# Mutating a nanobody against a VRR-NUC domain protein

The target, a VRR-NUC domain-containing protein from Acetobacteraceae: MIAHTEDRLHQHIWNALQFILPAGAVPQSFENRQNGAREGARRKARGCLPGWPDLGIVWNERTYYIELKAPKGRLSPEQKVKHAELRAAGAKVGVCRSLDEVIDFLRSVGMPVRAEVMA

The starting nanobody: EVQLVESGGGLVQPGGSLTLSCAASGFTFSNYSMAWYRQAPGKKRELVAGVLVSGIAAYMDSVKGRFTISRDNAKNSVYLQMNSLRAEDTAVYYCAALISLGISTVKYYWGQGTLVTVSS

Structure prediction before any mutation:
Amino acid sequence: MIAHTEDRLHQHIWNALQFILPAGAVPQSFENRQNGAREGARRKARGCLPGWPDLGIVWNERTYYIELKAPKGRLSPEQKVKHAELRAAGAKVGVCRSLDEVIDFLRSVGMPVRAEVMA
Amino acid sequence: EVQLVESGGGLVQPGGSLTLSCAASGFTFSNYSMAWYRQAPGKKRELVAGVLVSGIAAYMDSVKGRFTISRDNAKNSVYLQMNSLRAEDTAVYYCAALISLGISTVKYYWGQGTLVTVSS
């Protein structure tokens, strides 16, 4: 139930990012799901790091990350650690629960998002 | 099969107006994001305006305030009202539908395009 809600949010946000990002922005979706301990170990051996955000954007020599959460979803300990590491490295990291929050976050950190509310 | 048919292009003087229309079929129109792109000779195809299912619109900077995208779900149509046209707006305009195939996979469908020429 919660996983399906976050998947729908992810799909919605990814679709919106095709339109609302400024020229030159390069978005990337990351798959962070593990299918058991064996698959998790294999992905870690290939350098897939735990706690990585759901979405990344590179624009104007800056790096932005977005963690998507269902309304009641909480950050895992791995996510909290990874977000702190990414921020210390100079990335902008937001935790967002809706398209409006994604837009607000990106604007608050200096990205000129092209979204307008229809009258 | 997905079909997008543009109309409304033509020759117009600078400062003039045109309305582009795109009739869609072959999918559940109200569930998909729709967009207008344009391509001038020798340039890459670029997003002009998009309208999400949520009703949020996005515009490229050079057309903001001059162009308005809208959709009519009852008529399976998307429109681009173009006002205060400039020579730089001359291009073939394409209707696009963005269809999600998975969590982070989007596929574009394109119409054949309609030519807009802005010239004295």

Residues are numbered sequentially along each chain, without an antibody numbering scheme. The site centred on a target helix bearing Trp14, Asn15, Gln18 and Phe19, and a loop running from Arg114 to Met118. Residues from the binder's framework and all three complementarity-determining regions (CDRs) surrounded Phe19, while CDR2 lay against the loop and CDR3 reached along the helix. All structures and binding effects here were computed and would need testing by experiment.

## Trial 1: Gly102Ala

With the starting design as the parent, Gly102Ala in CDR3 gave a large predicted loss. Gly102 had only grazed target Gln11, yet the variant could not be placed reliably on the target. So slight a contact does not explain the loss; the loop may have needed a backbone conformation that glycine adopts more easily than other residues.

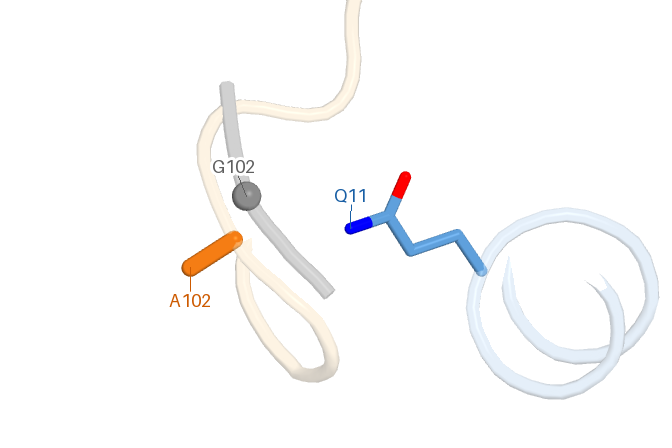
Gly102Ala beside target Gln11, with the old residue in gray, the new one in orange and the target in blue. In every panel, a dashed line is a polar contact in that particular model; the text goes by what most predictions agree on, which may be fewer bonds.

## Trial 2: Leu98Trp

The CDR3 variant Leu98Trp scored far below the parent. Leu98 had rested against target Gln18 and Phe19, and with tryptophan no dependable binding arrangement emerged. Both side chains are hydrophobic, but the broad, rigid indole ring was probably too large for the space beside the helix.

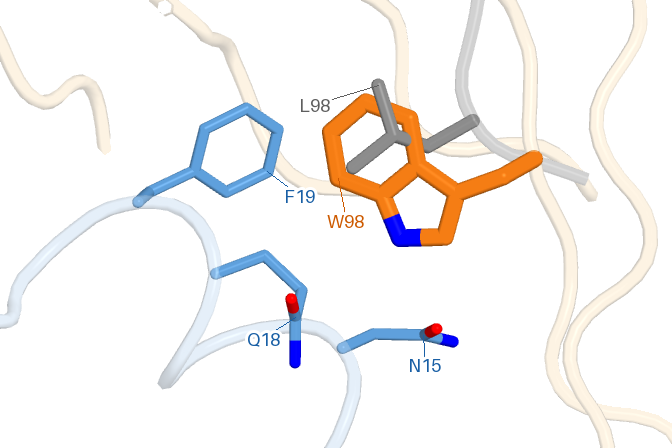
Leu98Trp with target Asn15, Gln18 and Phe19.

## Trial 3: Tyr59Asp

Tyr59Asp in CDR2 sharply reduced predicted binding. The tyrosine had lain against target Glu116, whereas the variant's position on the target was uncertain. Aspartate removed an aromatic surface and would have brought a negative charge near the glutamate, either of which could have been costly.

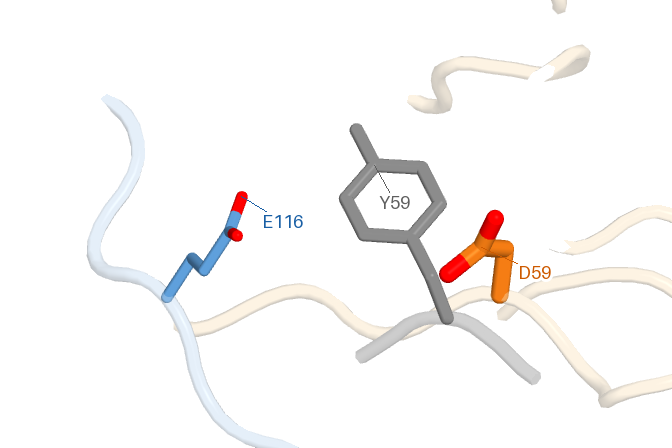
Tyr59Asp next to target Glu116.

## Trial 4: Ala35Ser and Gly50His

Combining Ala35Ser in CDR1 with Gly50His in CDR2 made a much poorer predicted binder. Ala35 had contacted target Phe19 and Gly50 had just reached it; the variant yielded no trustworthy complex. Serine may have made the ring's surroundings too polar, or histidine may have crowded them, but the two effects could not be separated.

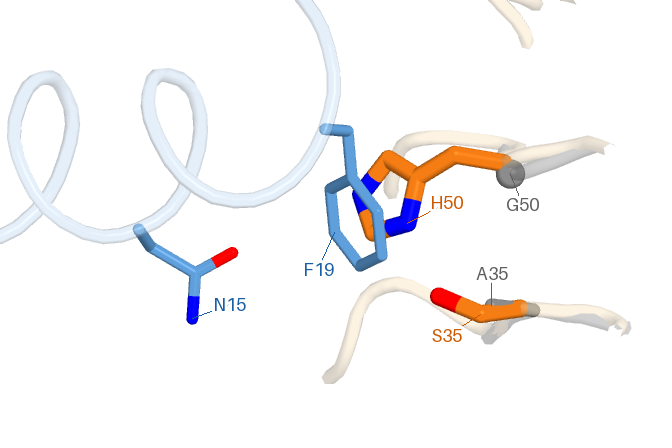
Gly50His and Ala35Ser near target Asn15 and Phe19, with the variant superimposed on the parent's pose.

## Trial 5: Gly102Gln

Gly102Gln was predicted to diminish binding. The parent's glancing contact with target Gln11 again gave way to an uncertain placement. Glutamine cost less than the smaller alanine had, so bulk alone was a poor explanation. Loss of glycine's backbone freedom would fit both results.

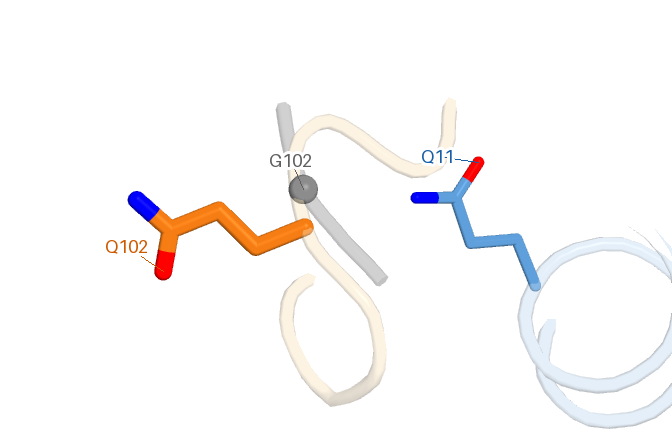
Gly102Gln alongside target Gln11.

## Trial 6: Ala58Ser

Ala58Ser in CDR2 improved predicted binding, and the variant became the parent. Ala58 had touched target Phe19, Ile20 and Arg114. Serine stayed against Phe19 and formed hydrogen bonds to the backbones of both Phe19 and Arg114. Its small hydroxyl group apparently suited a gap where the target offered backbone partners on two sides.

Elsewhere, binder Val51 met target Met118, binder Asp61 formed a salt bridge with target Arg114, and binder Ile103 reached target Glu31. These contacts may also have contributed.

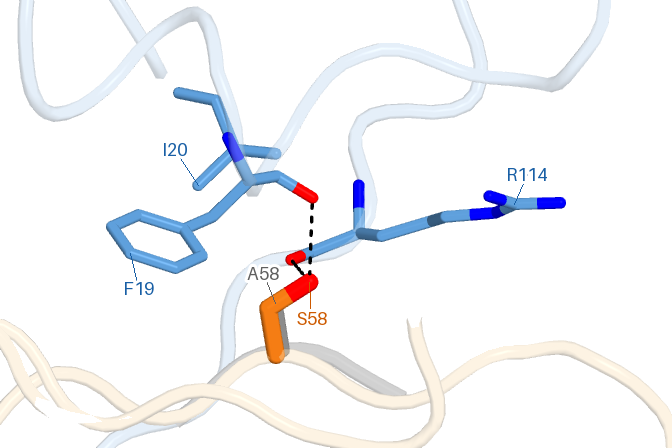
Ala58Ser among target Phe19, Ile20 and Arg114.

## Trial 7: Ala35Met

On the Ser58 parent, Ala35Met brought a large predicted loss. The alanine methyl group had sat against target Phe19, and the methionine variant had no well-defined binding mode. Because methionine is also nonpolar, the likely difficulty was its length, which could have taken up room needed by the target's ring.

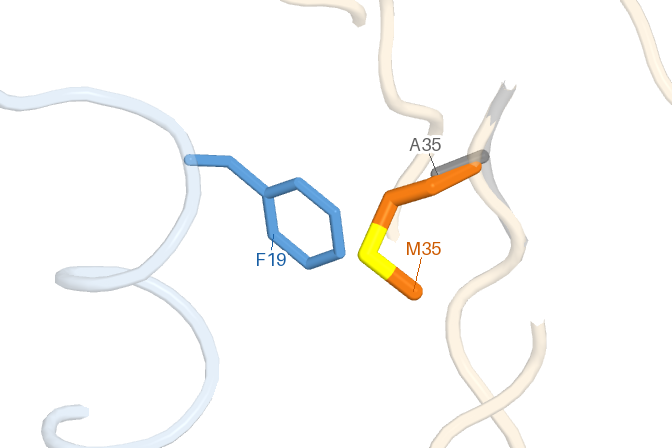
Ala35Met and target Phe19, with the variant overlaid on the parent's pose.

## Trial 8: Ser58Asp and Ser104Gly

Together, Ser58Asp in CDR2 and Ser104Gly in CDR3 greatly reduced predicted binding. Ser58 had bridged the backbones of target Phe19 and Arg114, and the backbone of Ser104 had hydrogen-bonded to target Trp14. The variant could not be positioned with confidence. Aspartate may have buried a charge in a confined space, while glycine, though capable of the same backbone bond, may have loosened CDR3. Neither mutation was tested alone.

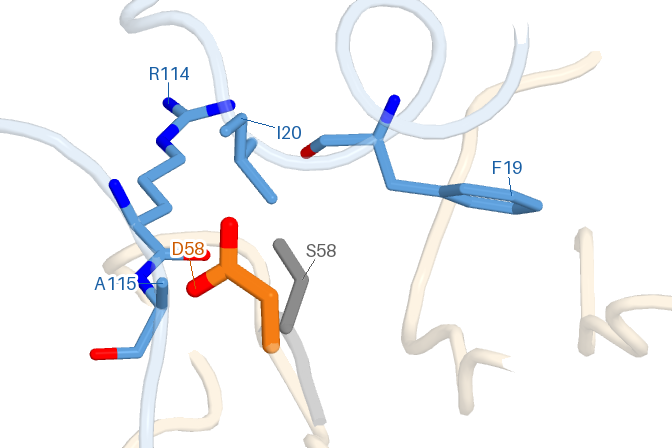
Ser58Asp with target Phe19, Ile20, Arg114 and Ala115, the variant superimposed on the parent's pose.

## Trial 9: Val51Leu

Val51Leu in CDR2 left predicted binding essentially unchanged, so the parent was kept. Leucine lay against target Met118 as valine had, although binder Ser100 lost its contact with target Gln11. Either aliphatic side chain seemed an adequate partner for the flexible methionine.

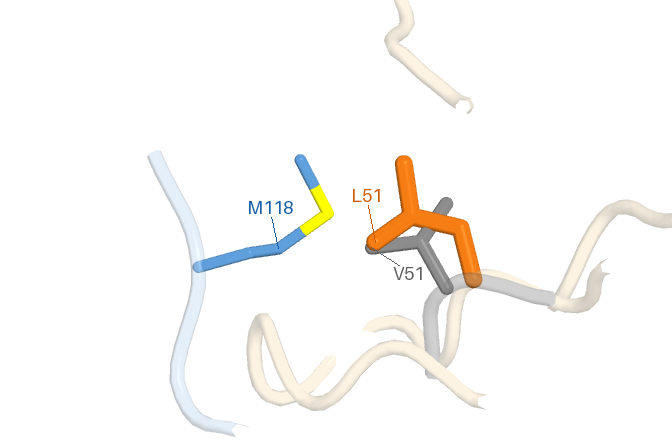
Val51Leu beside target Met118.

## Trial 10: Tyr59Thr and Tyr108Trp

The variant carrying Tyr59Thr in CDR2 and Tyr108Trp in CDR3 scored far below the parent. Tyr59 had leaned on target Glu116, Tyr108 had only brushed target Gln18, and no reliable complex was obtained after their replacement. Together with Tyr59Asp, this suggested that the tyrosine at 59 mattered, though the added bulk at 108 could also have been responsible.

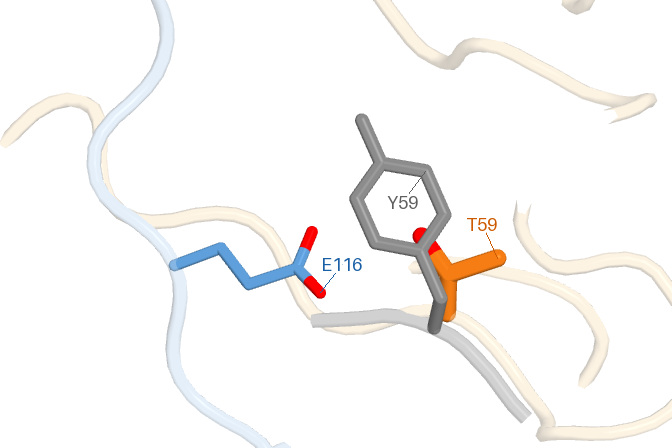
Tyr59Thr near target Glu116.

## Trial 11: Ala57Val and Leu98Val

Pairing Ala57Val in CDR2 with Leu98Val in CDR3 produced a predicted gain, and both were carried forward. Val57 preserved the main-chain hydrogen bond with target Glu116 and the contact with Met118, while adding packing against Glu116. Val98 remained against target Phe19, and its backbone now hydrogen-bonded to target Asn15. Binder Val106 also gained contact with target Trp14.

A larger residue at 57 may have filled spare room, and a shorter one at 98 may have let CDR3 settle closer to the helix. The gain could be credited only to the pair.

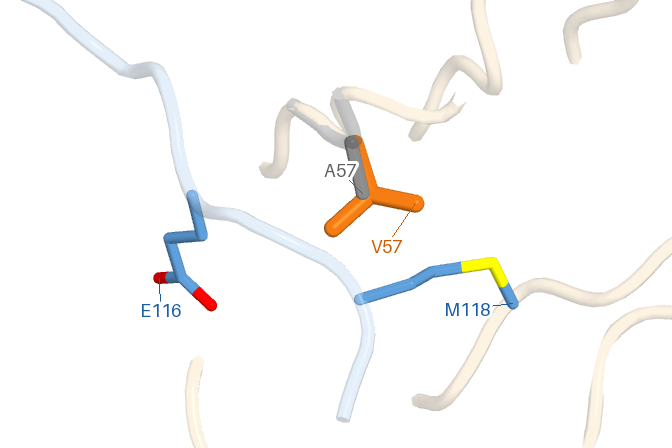
Ala57Val with target Glu116 and Met118.

## Trial 12: Val106Asn

Val106Asn in CDR3 was predicted to diminish binding severely. Valine had nestled against target Trp14 and Gln18, but asparagine held no consistent contact, and the binder shifted. Hydrogen bonds were lost from binder Ser58 to target Arg114, from binder Ser100 to target Gln11, and from binder Ile103 to target Ser29. Since the two side chains are similar in size, valine's nonpolar surface had probably helped hold the whole binder in register.

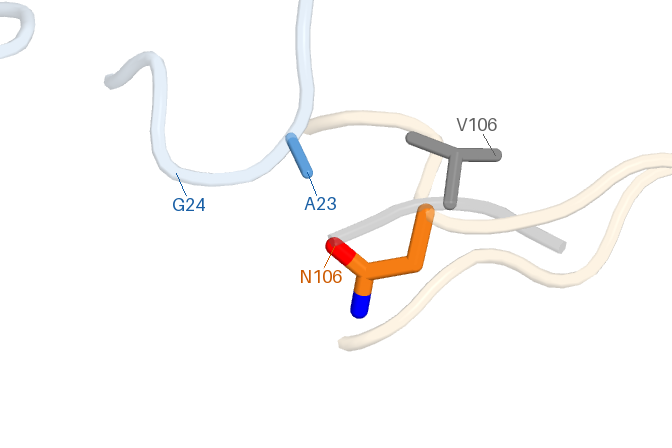
Val106Asn with target Ala23 and Gly24, the parent overlaid on the variant's pose.

## Trial 13: Val98Leu and Thr105Ile

The CDR3 mutations Val98Leu and Thr105Ile yielded a poorer predicted binder. The restored leucine still touched target Phe19 but lacked the backbone hydrogen bond to Asn15, and binder Val106 parted from target Trp14. Position 105 hardly reached Trp14 with either side chain. The reversal of two contacts gained in trial 11 pointed toward a preference for valine at 98, although a cost from Ile105 could not be excluded.

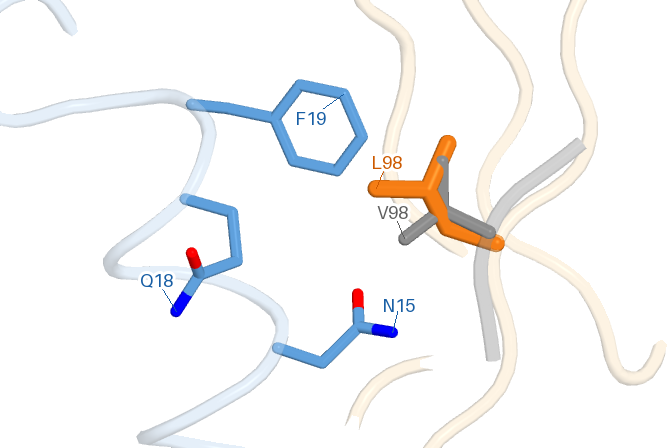
Val98Leu beside target Asn15, Gln18 and Phe19.

## Trial 14: Tyr32Asn

Tyr32Asn in CDR1 was predicted to boost binding and gave the next parent. Neither residue made a persistent contact with the target, but CDR3 changed partners. Binder Ser100 exchanged its hydrogen bond to the backbone of target Gln11 for one to Asn15. Binder Ile103 lost its contacts with target Ser29 and Glu31 and came to rest on Asp7. The benefit was presumably indirect, and these exchanges did not establish its cause.

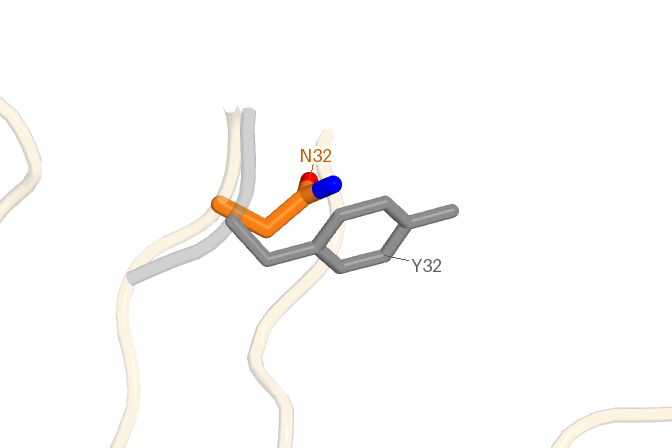
Tyr32Asn, with no target residue near enough to be shown.

## Trial 15: Ser33Tyr and Gly102Ala

Introducing Ser33Tyr in CDR1 and Gly102Ala in CDR3 led to a large predicted loss. Ser33 had hydrogen-bonded to target Asn15 and touched Phe19. Tyrosine instead bonded to the backbone of target His12 and spread over Asn15, Ala16 and Phe19. The Ala102 backbone bonded to target Gln11, which glycine had only skimmed.

Meanwhile, binder Val98 lost its hydrogen bond to target Asn15, and binder Val106 lost contact with target Gln18. The new contacts may thus have displaced more useful ones. Gly102Ala had already been harmful alone in the starting design, so tyrosine's share of the loss was unclear.

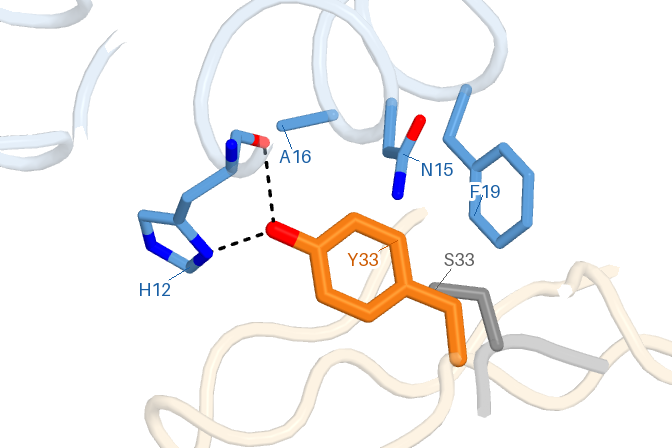
Ser33Tyr among target His12, Asn15, Ala16 and Phe19.

## Trial 16: Thr105Ser

Thr105Ser in CDR3 scored about level with the parent and was not adopted. Both residues made only marginal contact with target Trp14. Serine keeps threonine's hydroxyl but lacks its methyl group, which appeared to contribute little here.

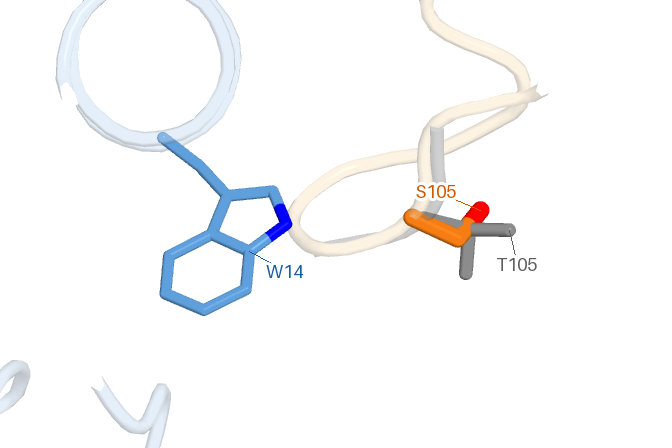
Thr105Ser next to target Trp14.

## Trial 17: Gly102Ser and Tyr108Phe

With Gly102Ser and Tyr108Phe in CDR3, predicted binding was reduced. The two positions remained at the fringes of target Gln11 and Gln18, respectively. Binder Ser104 gained a hydrogen bond to target Glu31 and binder Val106 met target Asn15, but binder Tyr59 came away from target Glu116. The result was consistent with a preference for glycine at 102, although removal of the hydroxyl at 108 may have played a part.

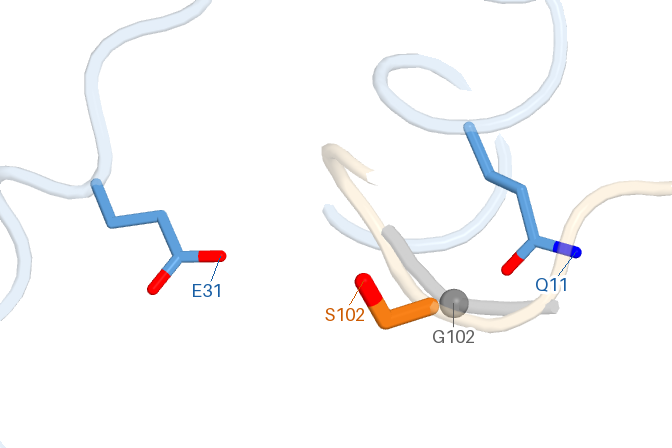
Gly102Ser with target Gln11 and Glu31.

## Trial 18: Leu52Met

Leu52Met in CDR2 brought no clear predicted gain or loss, and leucine was retained. Both side chains lay against target Ala16 and Phe19. This hydrophobic patch seemed to accept a branched or an unbranched partner of similar volume.

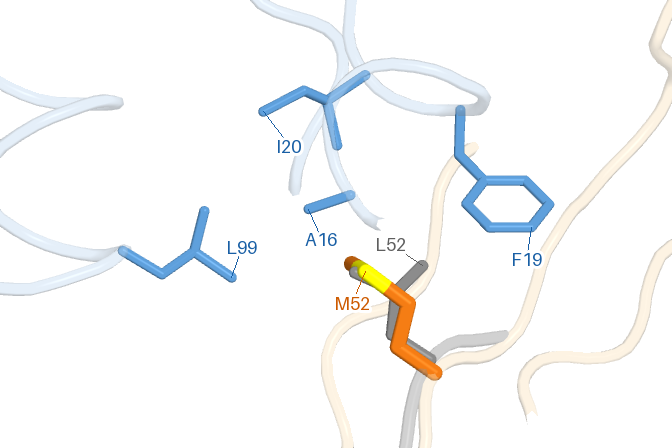
Leu52Met near target Ala16, Phe19, Ile20 and Leu99.

## Trial 19: Ser100Thr

Predicted binding was about the same after Ser100Thr in CDR3, and the parent stood. Like serine, threonine touched target Gln11 and hydrogen-bonded to Asn15, probably because the hydroxyl was conserved. Binder Ile103 added contacts with target Gln11 and Glu31 and a backbone hydrogen bond to Ser29, without evident benefit.

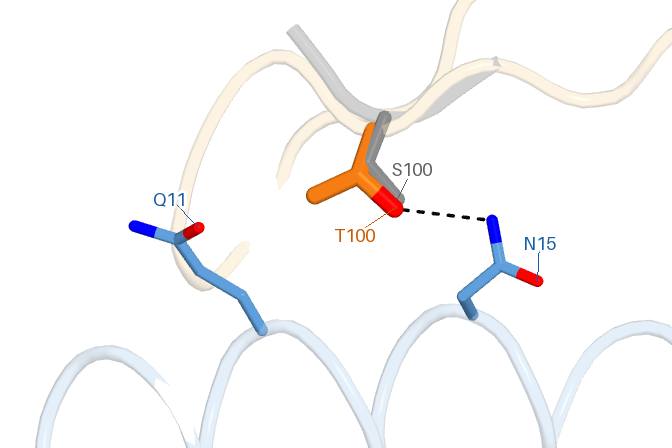
Ser100Thr beside target Gln11 and Asn15.

## The design with Tyr32Asn, Ala57Val, Ala58Ser and Leu98Val

The best design was the parent established in trial 14: EVQLVESGGGLVQPGGSLTLSCAASGFTFSNNSMAWYRQAPGKKRELVAGVLVSGIVSYMDSVKGRFTISRDNAKNSVYLQMNSLRAEDTAVYYCAAVISLGISTVKYYWGQGTLVTVSS

With four mutations, it was a far better predicted binder than the starting nanobody, and its interface was modelled with moderate confidence.

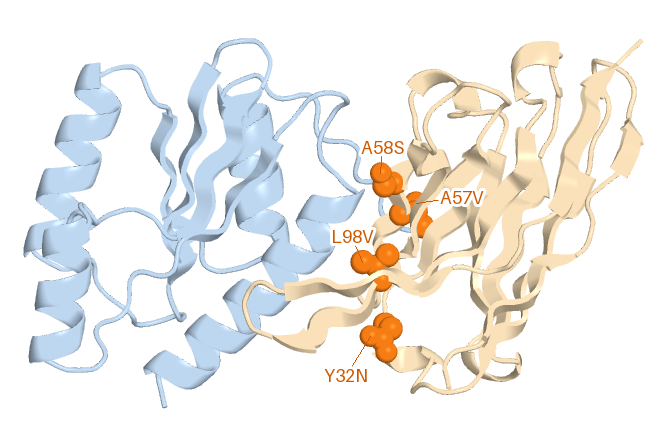
The final complex, with the target in pale blue, the binder in pale orange and the side chains that differ from the start as orange spheres.

## What this target wants from a binder

The predictions favored a close-fitting pocket around target Phe19, lined by the binder's small Ser33 and Ala35 and its aliphatic Leu47, Leu52 and Val98. Methionine served about as well at 52, but variants with bulky residues at 33, 35 or 50, or tryptophan at 98, fared badly, some as part of a pair.

Along the target loop, they favored main-chain pairing of binder Gly55 and Val57 with target Met118 and Glu116, supported by aliphatic side chains at binder positions 51 and 56. A small, neutral hydroxyl at 58 linked the backbones of target Phe19 and Arg114. Binder Tyr59 covered target Glu116, while binder Asp61 and Lys64 complemented the charges of target Arg114 and Glu116. Variants with aspartate at 58 or 59 were strongly disfavored.

Along the helix, the predictions favored hydrogen bonds to target Asn15 from binder Ser33, the Val98 backbone and a serine or threonine at 100. The binder's nonpolar Ile103 and Val106 lay against the helix, and asparagine was preferred to tyrosine at 32, away from direct contact. The CDR3 changes to avoid included a polar amide at 106 and replacement of Gly102, which hardly touched the target yet was never changed without a predicted loss.